# Fitting a minibinder to strands and a charged loop

How does a small helical protein hold on to a surface that is partly greasy and partly charged? Our site, on a DUF4019 domain-containing protein from a Xanthomonadales bacterium, mixes methionine, tyrosine and valine with arginine, lysine and glutamate. A binder has to cover the nonpolar atoms while leaving the charges either water or a partner.

Here is the target: MVQPLPAAAPPVVVVKVEPPVATALVKRFAAAYSAGDGSQFDEVLADGLQGPVLEQMRTRIASASMRYLEVGEMQWLDGAANLQAQASVRETFVPQGGKRAETRVGQMRWAFQLENGQPKIAGLEFRAN

And here is our starting binder, 63 residues long: NLEDVDLSKFKSKEAREAVKKFAKEKGVKASILKSFAEDFAELDIPEEQAEKFFDGYVELQEQ

The predicted pose of the binder on its target:
Amino acid sequence: MVQPLPAAAPPVVVVKVEPPVATALVKRFAAAYSAGDGSQFDEVLADGLQGPVLEQMRTRIASASMRYLEVGEMQWLDGAANLQAQASVRETFVPQGGKRAETRVGQMRWAFQLENGQPKIAGLEFRAN
Amino acid sequence: NLEDVDLSKFKSKEAREAVKKFAKEKGVKASILKSFAEDFAELDIPEEQAEKFFDGYVELQEQ
């Protein structure tokens, strides 16, 4: 009597972040920021990602009374080893202790990569208009 | 009066109407609606989020 070995499922290989997945990541990034949800904000970021833009955003998650990040139309950048996107953004927030909003307008750029098979934001830049 | 508040800067017509309806139903002061429009109307907040976002703003102003 020969018992058959279990059939191996074919592997599912995710080899790069594609535009629909990257768009969903940016939407989650903006939604988490706007909600002030630091845990959800960190979930879409590669481990150990640092930078002055992230520090500013984490500070506003921690301390601003209200915040909203509007992301415009995504533009995809050529020539990089990993997918990159750029969009116009409008950030409006009410500082801690305040009742009136401040607004920042500029261009935000994201780089994307897989981290342990999971799509992540691996780079973040902002340039004010 | 709420009807006198200039909401023309709202990018989303649907969000504008949702905010206006909420303000009328809850008796929100015209001054609060005016400051919201001045601070936030240029954002493109989706209709489905607009009422909750505005409600949070009203709570902040009334503290």
């Amino acid at each position: 009597m020969v018992q058959p070995l279990p059939a191996a499922a074919p592997p599912v290989v995710v080899v790069k972040v594609e535009p629909p997945v990257a768009t969903a990541l940016v939407k989650r990034f903006a939604a988490a920021y706007s909600a002030g949800d630091g845990s959800q904000f960190d979930e879409v970021l590669a481990d150990g990602l640092q930078g002055p833009v992230l520090e500013q955003m984490r500070t506003r998650i921690a301390s601003a009374s209200m915040r909203y990040l509007e992301v415009g139309e995504m533009q995809w950048l050529d020539g990089a080893a990993n997918l990159q996107a750029q969009a116009s953004v409008r950030e409006t927030f009410v500082p801690q202790g305040g009742k009136r909003a401040e607004t920042r307008v500029g261009q935000m750029r994201w780089a994307f990569q897989l981290e342990n098979g999971q799509p992540k934001i691996a780079g973040l830049e902002f340039r004010a208009n | 009066n709420l009807e006198d508040v200039d909401l023309s800067k709202f990018k989303s017509k649907e969000a504008r109407e949702a905010v206006k309806k909420f303000a009328k139903e809850k008796g929100v002061k015209a001054s609060i609606l005016k400051s919201f429009a001045e601070d936030f109307a240029e954002l493109d907040i989706p209709e489905e989020q607009a009422e909750k976002f505005f409600d949070g703003y009203v709570e902040l102003q009334e503290q």

The target's strands present Ser65, Met66, Tyr68, Glu70, Arg90, Thr92 and Val94, and a loop carries Gly98, Lys99, Arg100 and Ala101. The binder meets them mainly with its second and third helices and the loop between.

All structures and binding effects here are model predictions, and experiments might tell a different story. At each step we mutate the baseline, meaning the best design so far, and compare the result with it.

## 1. F40Y + Y57W

We begin with F40Y + Y57W, a pair predicted to be very harmful. In the baseline, the binder's Phe40, in helix 2, rests against the target's Thr92 and Ala101, while its Tyr57, in helix 3, covers the target's Met66. The variant cannot be placed reliably. An added hydroxyl or a larger ring might disturb the fit, but we cannot separate the two.

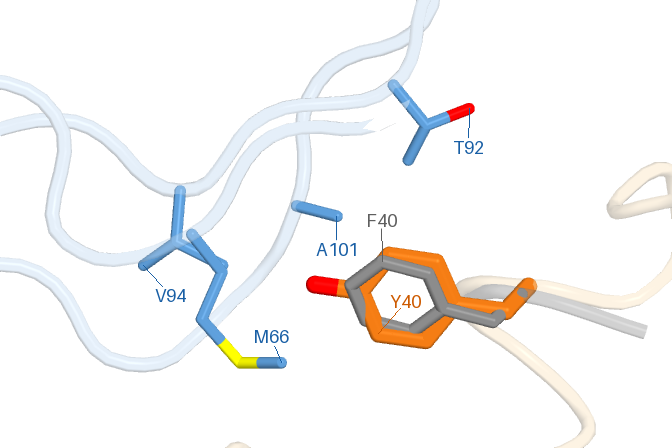
F40Y, overlaid on the earlier design's pose near target Met66, Thr92, Val94 and Ala101; in close-ups the old side chain is gray, the new one orange and target residues blue. Throughout, dashed lines are the polar contacts of just the one model drawn; a bond that most other predictions lack is treated as absent in the text.

## 2. D4G

D4G is predicted to be harmless, with no real gain either. This binder loop position makes no lasting contact with the target as aspartate or glycine, which probably explains the indifference. We keep Asp4.

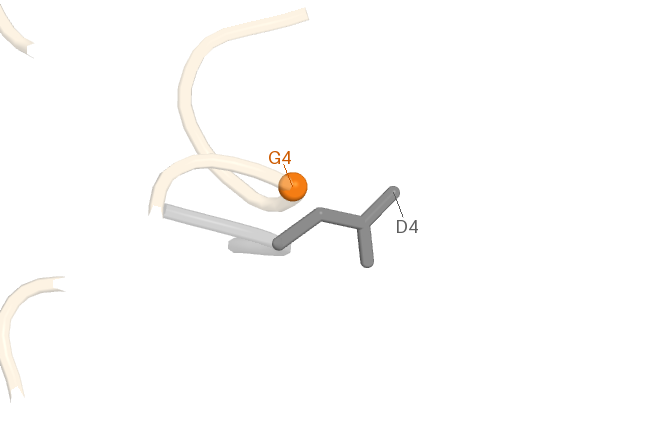
D4G, with no target residue near enough to draw.

## 3. G56Q

G56Q scores above the baseline. The binder's Gly56, in helix 3, only grazes the target's Met66, whereas glutamine has a side chain to lay against it. That extra cover may explain the gain, as may glutamine's greater liking for helices. Gln56 joins the baseline.

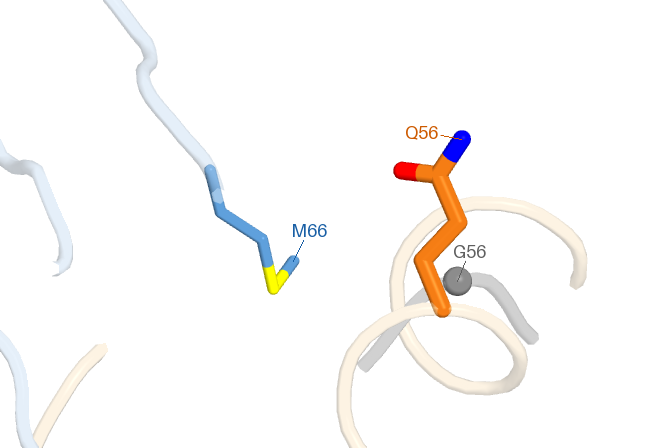
G56Q beside target Met66.

## 4. Y57N

Next door, Y57N scores far below the baseline. The binder gives up the ring that lay against the target's Met66, and the complex has no dependable arrangement. A short, polar amide is probably a poor substitute beside methionine's nonpolar chain.

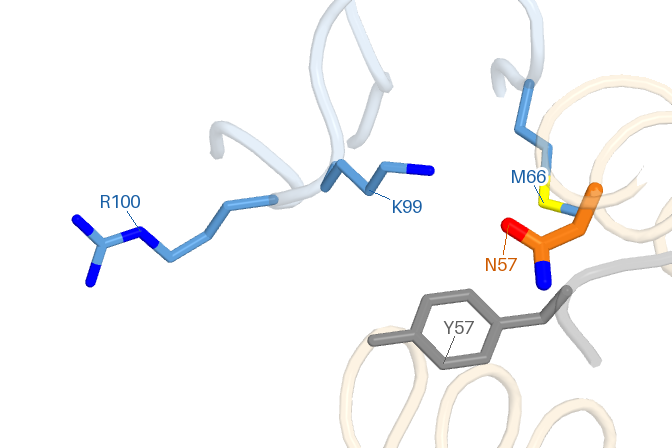
Y57N with target Met66, Lys99 and Arg100.

## 5. L60S + Q63A

The prediction for L60S + Q63A is strongly harmful. The binder's Leu60, in helix 3, normally sits against the target's Ser65 and Val94, and the backbone of its terminal Gln63 hydrogen-bonds to the target's Lys99. Now the binder's position is uncertain. Alanine keeps that backbone, so I suspect the lost leucine, though the pair cannot prove it.

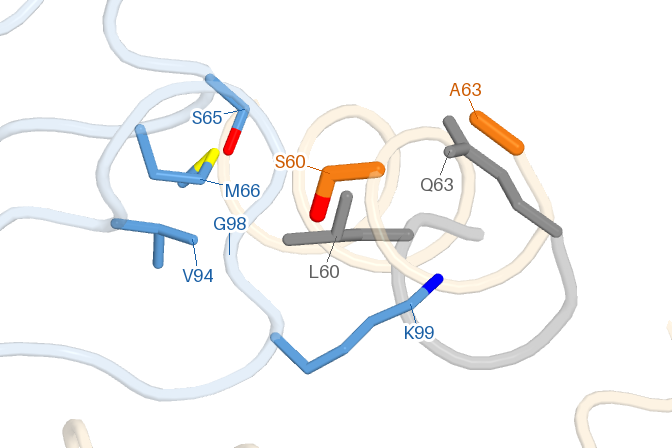
L60S + Q63A with target Ser65, Met66, Val94, Gly98 and Lys99.

## 6. D39F

With D39F, the design falls far below the baseline. The binder's Asp39, in helix 2, forms a salt bridge with the target's Arg100 and a hydrogen bond to the backbone of Ala101. Phenylalanine still touches Ala101 but can make neither polar interaction, a likely reason for the drop.

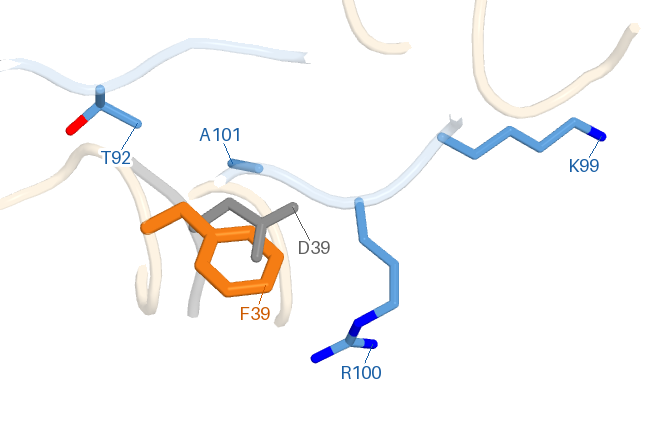
D39F with target Thr92, Lys99, Arg100 and Ala101.

## 7. I45E

I45E is predicted to do great harm. From the loop between the helices, the binder's Ile45 leans on the target's Tyr68; with glutamate, no trustworthy complex emerges. Presumably a carboxylate, which needs water or polar partners, is ill suited to covering that ring.

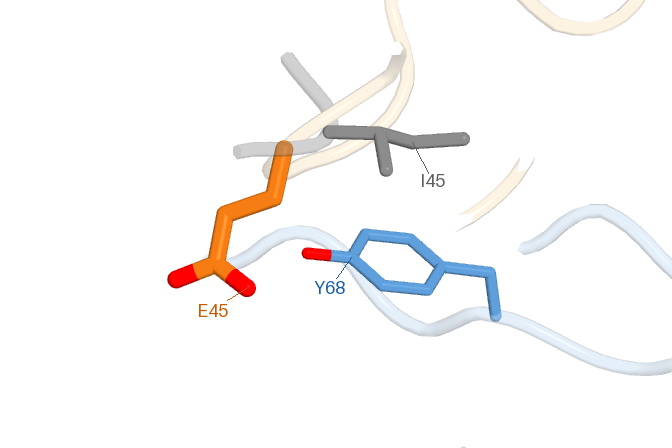
I45E, overlaid on the earlier design's pose beside target Tyr68.

## 8. L60Y

L60Y lands far below the baseline. Replacing the binder's leucine beside the target's Ser65 and Val94 leaves the binding arrangement unresolved. A long, rigid ring may simply not fit the space.

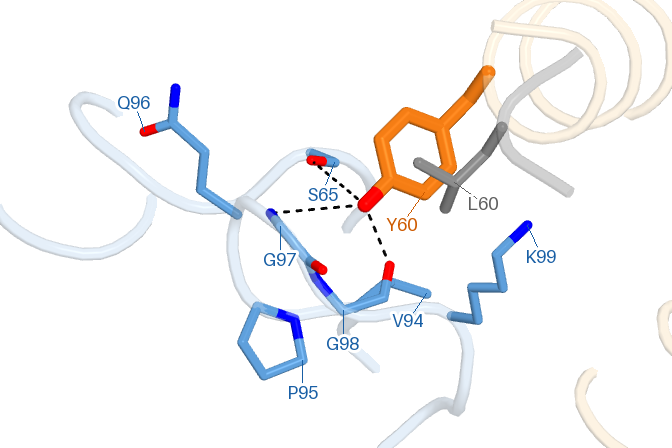
L60Y with target Ser65, Val94 and the stretch from Pro95 to Lys99.

## 9. Q56F

Q56F is predicted to be harmful. Both glutamine and phenylalanine at this binder position lie against the target's Met66, so the contacts do not explain the difference. A greasier side chain is not automatically an improvement, and Gln56 stays.

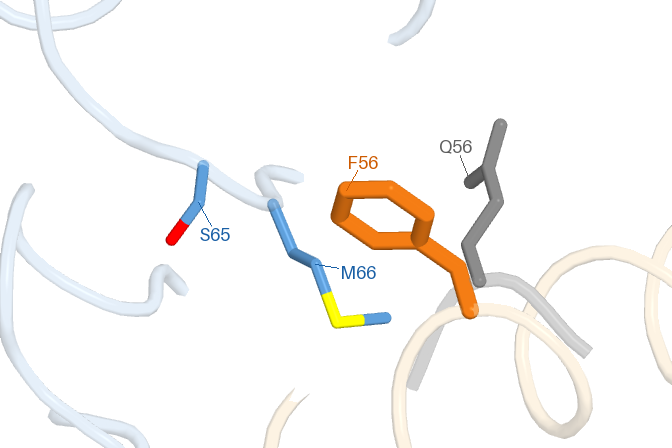
Q56F with target Ser65 and Met66.

## 10. S35D + L43I

Together, S35D + L43I score level with the baseline. Both sit in the binder's helix 2. Asp35 keeps serine's contact with the target's Arg100 and adds a salt bridge. Ile43 keeps leucine's contacts with the target's Tyr68 and Thr92 but loses Arg90. The effects may cancel, or both may be small; neither mutation is carried forward.

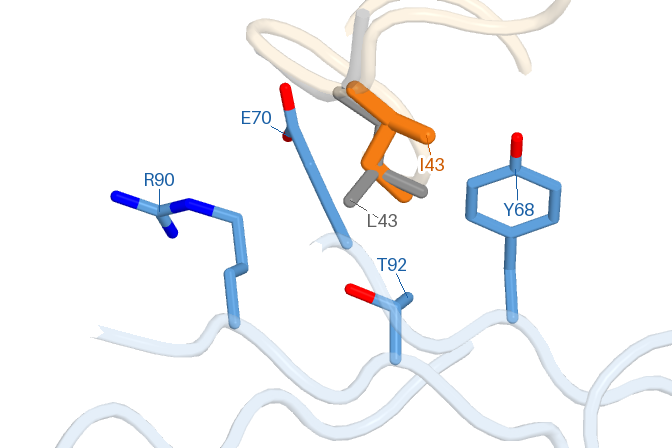
L43I with target Tyr68, Glu70, Arg90 and Thr92.

## 11. Q63Y

Q63Y scores below the baseline. The binder's last residue keeps its backbone hydrogen bond to the target's Lys99, and the ring finds no new partner. The contacts leave this loss unexplained.

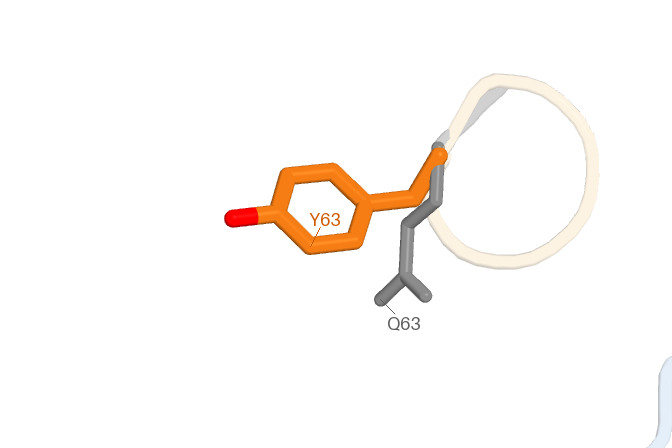
Q63Y, with no target residue within drawing range.

## 12. D39E

D39E is predicted to be severely harmful. Yet the binder's Glu39 preserves the salt bridge to the target's Arg100 and the hydrogen bond to Ala101's backbone, and the binder's Leu60 even gains contact with the target's Lys99. Nothing there accounts for the drop. Perhaps the extra methylene makes the same bonds harder to form comfortably.

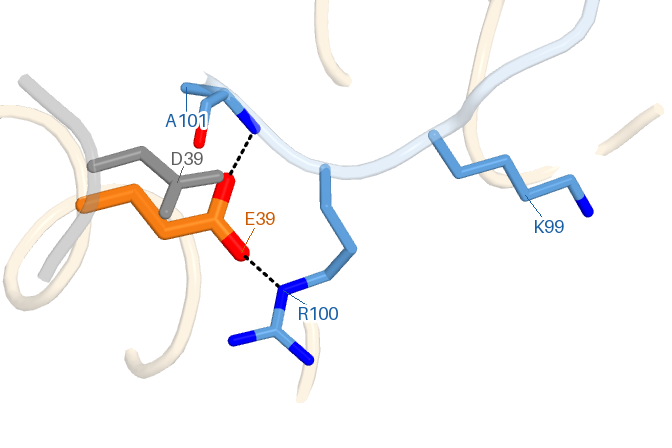
D39E with target Lys99, Arg100 and Ala101.

## 13. D39Q + I45F

The combination D39Q + I45F scores far below the baseline. The binder's Gln39 still hydrogen-bonds to the backbone of the target's Ala101 but loses the salt bridge to Arg100. Its Phe45, like isoleucine, contacts the target's Tyr68. Earlier results make position 39 a suspect, although the ring at 45 could contribute.

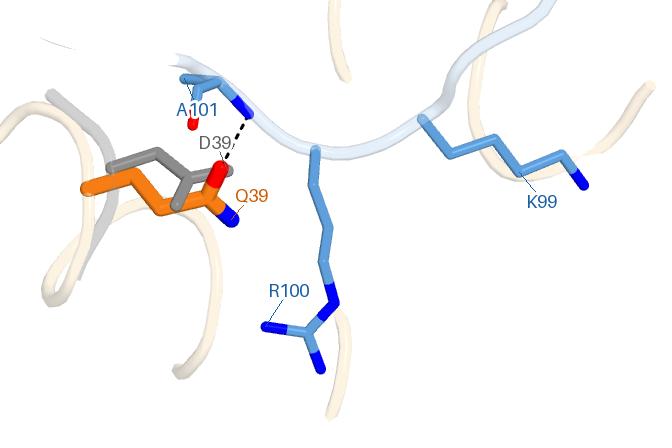
D39Q with target Lys99, Arg100 and Ala101.

## 14. S35N + F53Y

S35N + F53Y is predicted to be helpful. The binder's Asn35 adds a hydrogen bond to the target's Arg100, while Tyr53, in helix 3, keeps phenylalanine's contacts with the target's Met66 and Tyr68. Elsewhere, the binder's Phe40 reaches Met66, and its Asp44 no longer sits close to the like charge of the target's Glu70. We cannot credit either mutation alone, and both enter the baseline.

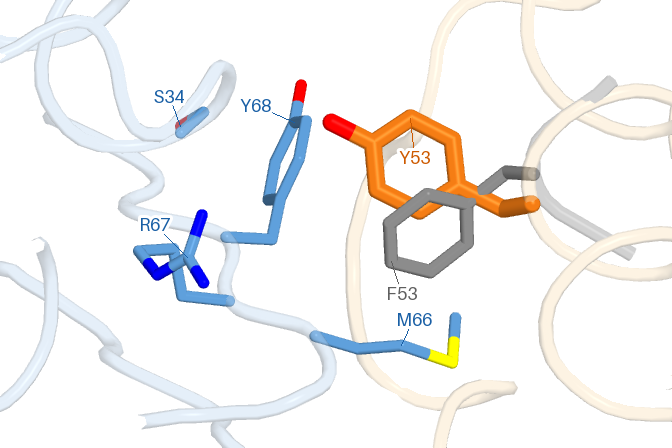
F53Y with target Ser34, Met66, Arg67 and Tyr68.

## 15. L60M

L60M comes in below the baseline. The binder's Met60 keeps the target's Val94, trades Ser65 for Met66 and Lys99, and makes a backbone hydrogen bond to Lys99. Its Asp44 also presses against the target's Glu70. Despite the wider reach, flexible methionine may fit less snugly than branched leucine.

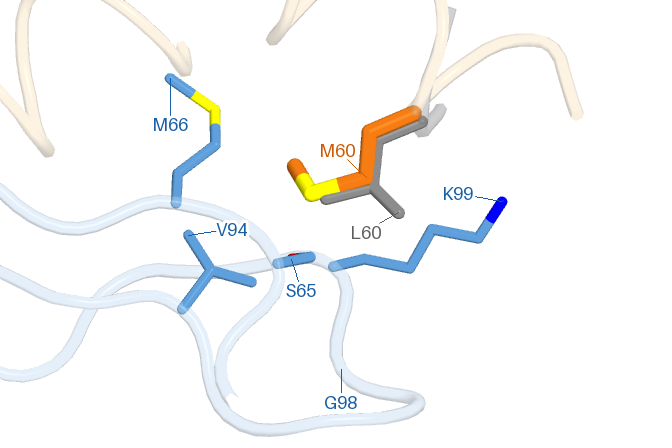
L60M with target Ser65, Met66, Val94, Gly98 and Lys99.

## 16. L60H

For L60H, the predicted harm is large. The binder's His60 retains the target's Ser65 and Val94 and hydrogen-bonds to the backbone of Gly98. Farther off, the binder's Asp44 gains a backbone hydrogen bond to the target's Tyr68, but its Glu42 loses a salt bridge to the target's Arg90. The new bonds apparently cannot make up for that loss and for a polar ring in leucine's place.

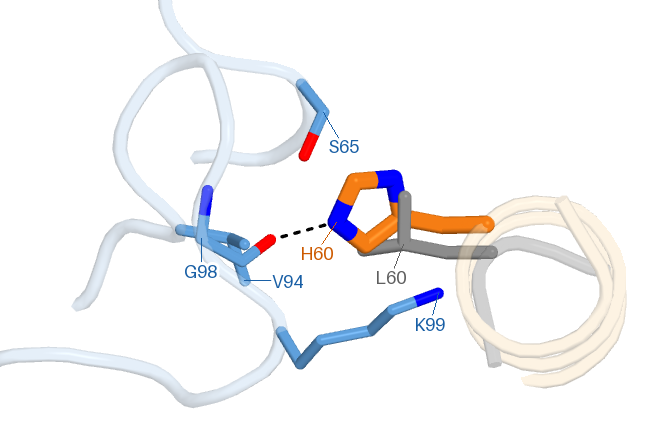
L60H with target Ser65, Val94, Gly98 and Lys99.

## 17. L43A

L43A scores above the baseline. The binder's Leu43 lay against the target's Tyr68, Arg90 and Thr92; alanine only brushes these and Glu70. Its neighbors adjust: the binder's Glu42 gains a backbone hydrogen bond to Arg90, and its Pro46 meets Tyr68.

There are costs. The binder's Asn35 loses its hydrogen bond to the target's Arg100, and its Asp44 loses a backbone hydrogen bond to Glu70 while their charges draw close again. On balance, less bulk may let this end of helix 2 settle better. We keep Ala43.

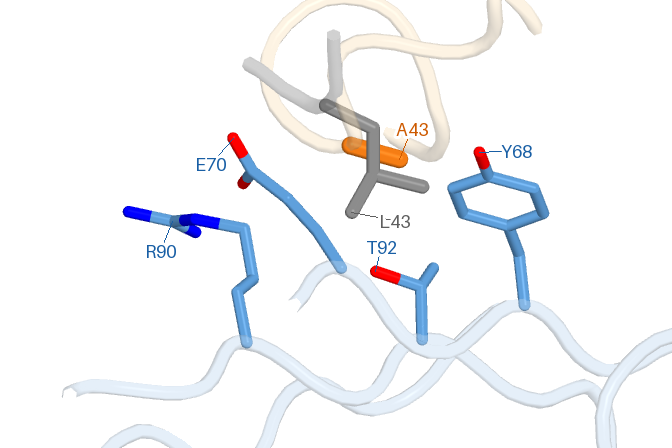
L43A with target Tyr68, Glu70, Arg90 and Thr92.

## What the predictions favor

The best design carries S35N + L43A + F53Y + G56Q. It scores far above the start, with a confidently modelled interface in which the binder's Tyr53 also hydrogen-bonds to the backbone of the target's Ser34.

Its sequence is: NLEDVDLSKFKSKEAREAVKKFAKEKGVKASILKNFAEDFAEADIPEEQAEKYFDQYVELQEQ

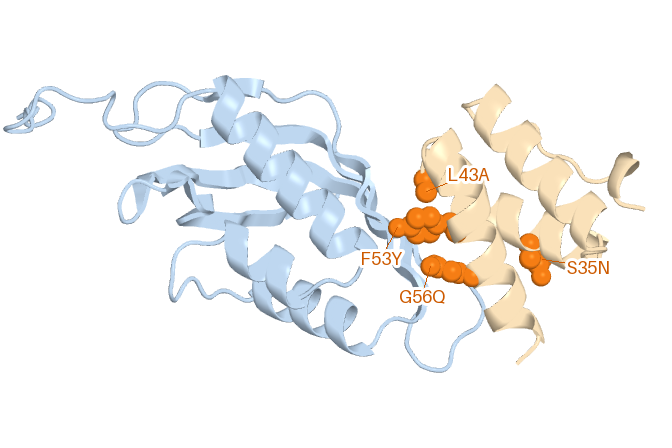
The whole final complex, with the target pale blue, the binder pale orange and side chains that differ from the start as orange spheres.

So what does this target want? Over its strands, the predictions favor well-fitted, largely nonpolar cover: aromatic rings at binder positions 40, 53 and 57 around the target's Met66, glutamine at 56 beside them, isoleucine at 45 on the target's Tyr68, and leucine at 60 on Ser65 and Val94. At binder position 43, alanine is preferred to leucine.

At the charged edges, they favor aspartate specifically at binder position 39, facing the target's Arg100 and Ala101. The binder's Asn35 and Glu38 also meet Arg100, its Glu42 pairs with the target's Arg90, and its Gln61 and Gln63 hydrogen-bond to the target's Lys99, though several of these were never tested alone.

In the binder, the predictions argue against a negative charge at 45, a small amide at 57, rings at 56 or 63, and any of the replacements tried at 39 or 60. Here, side chains of the right size and shape appear to matter more than added contacts.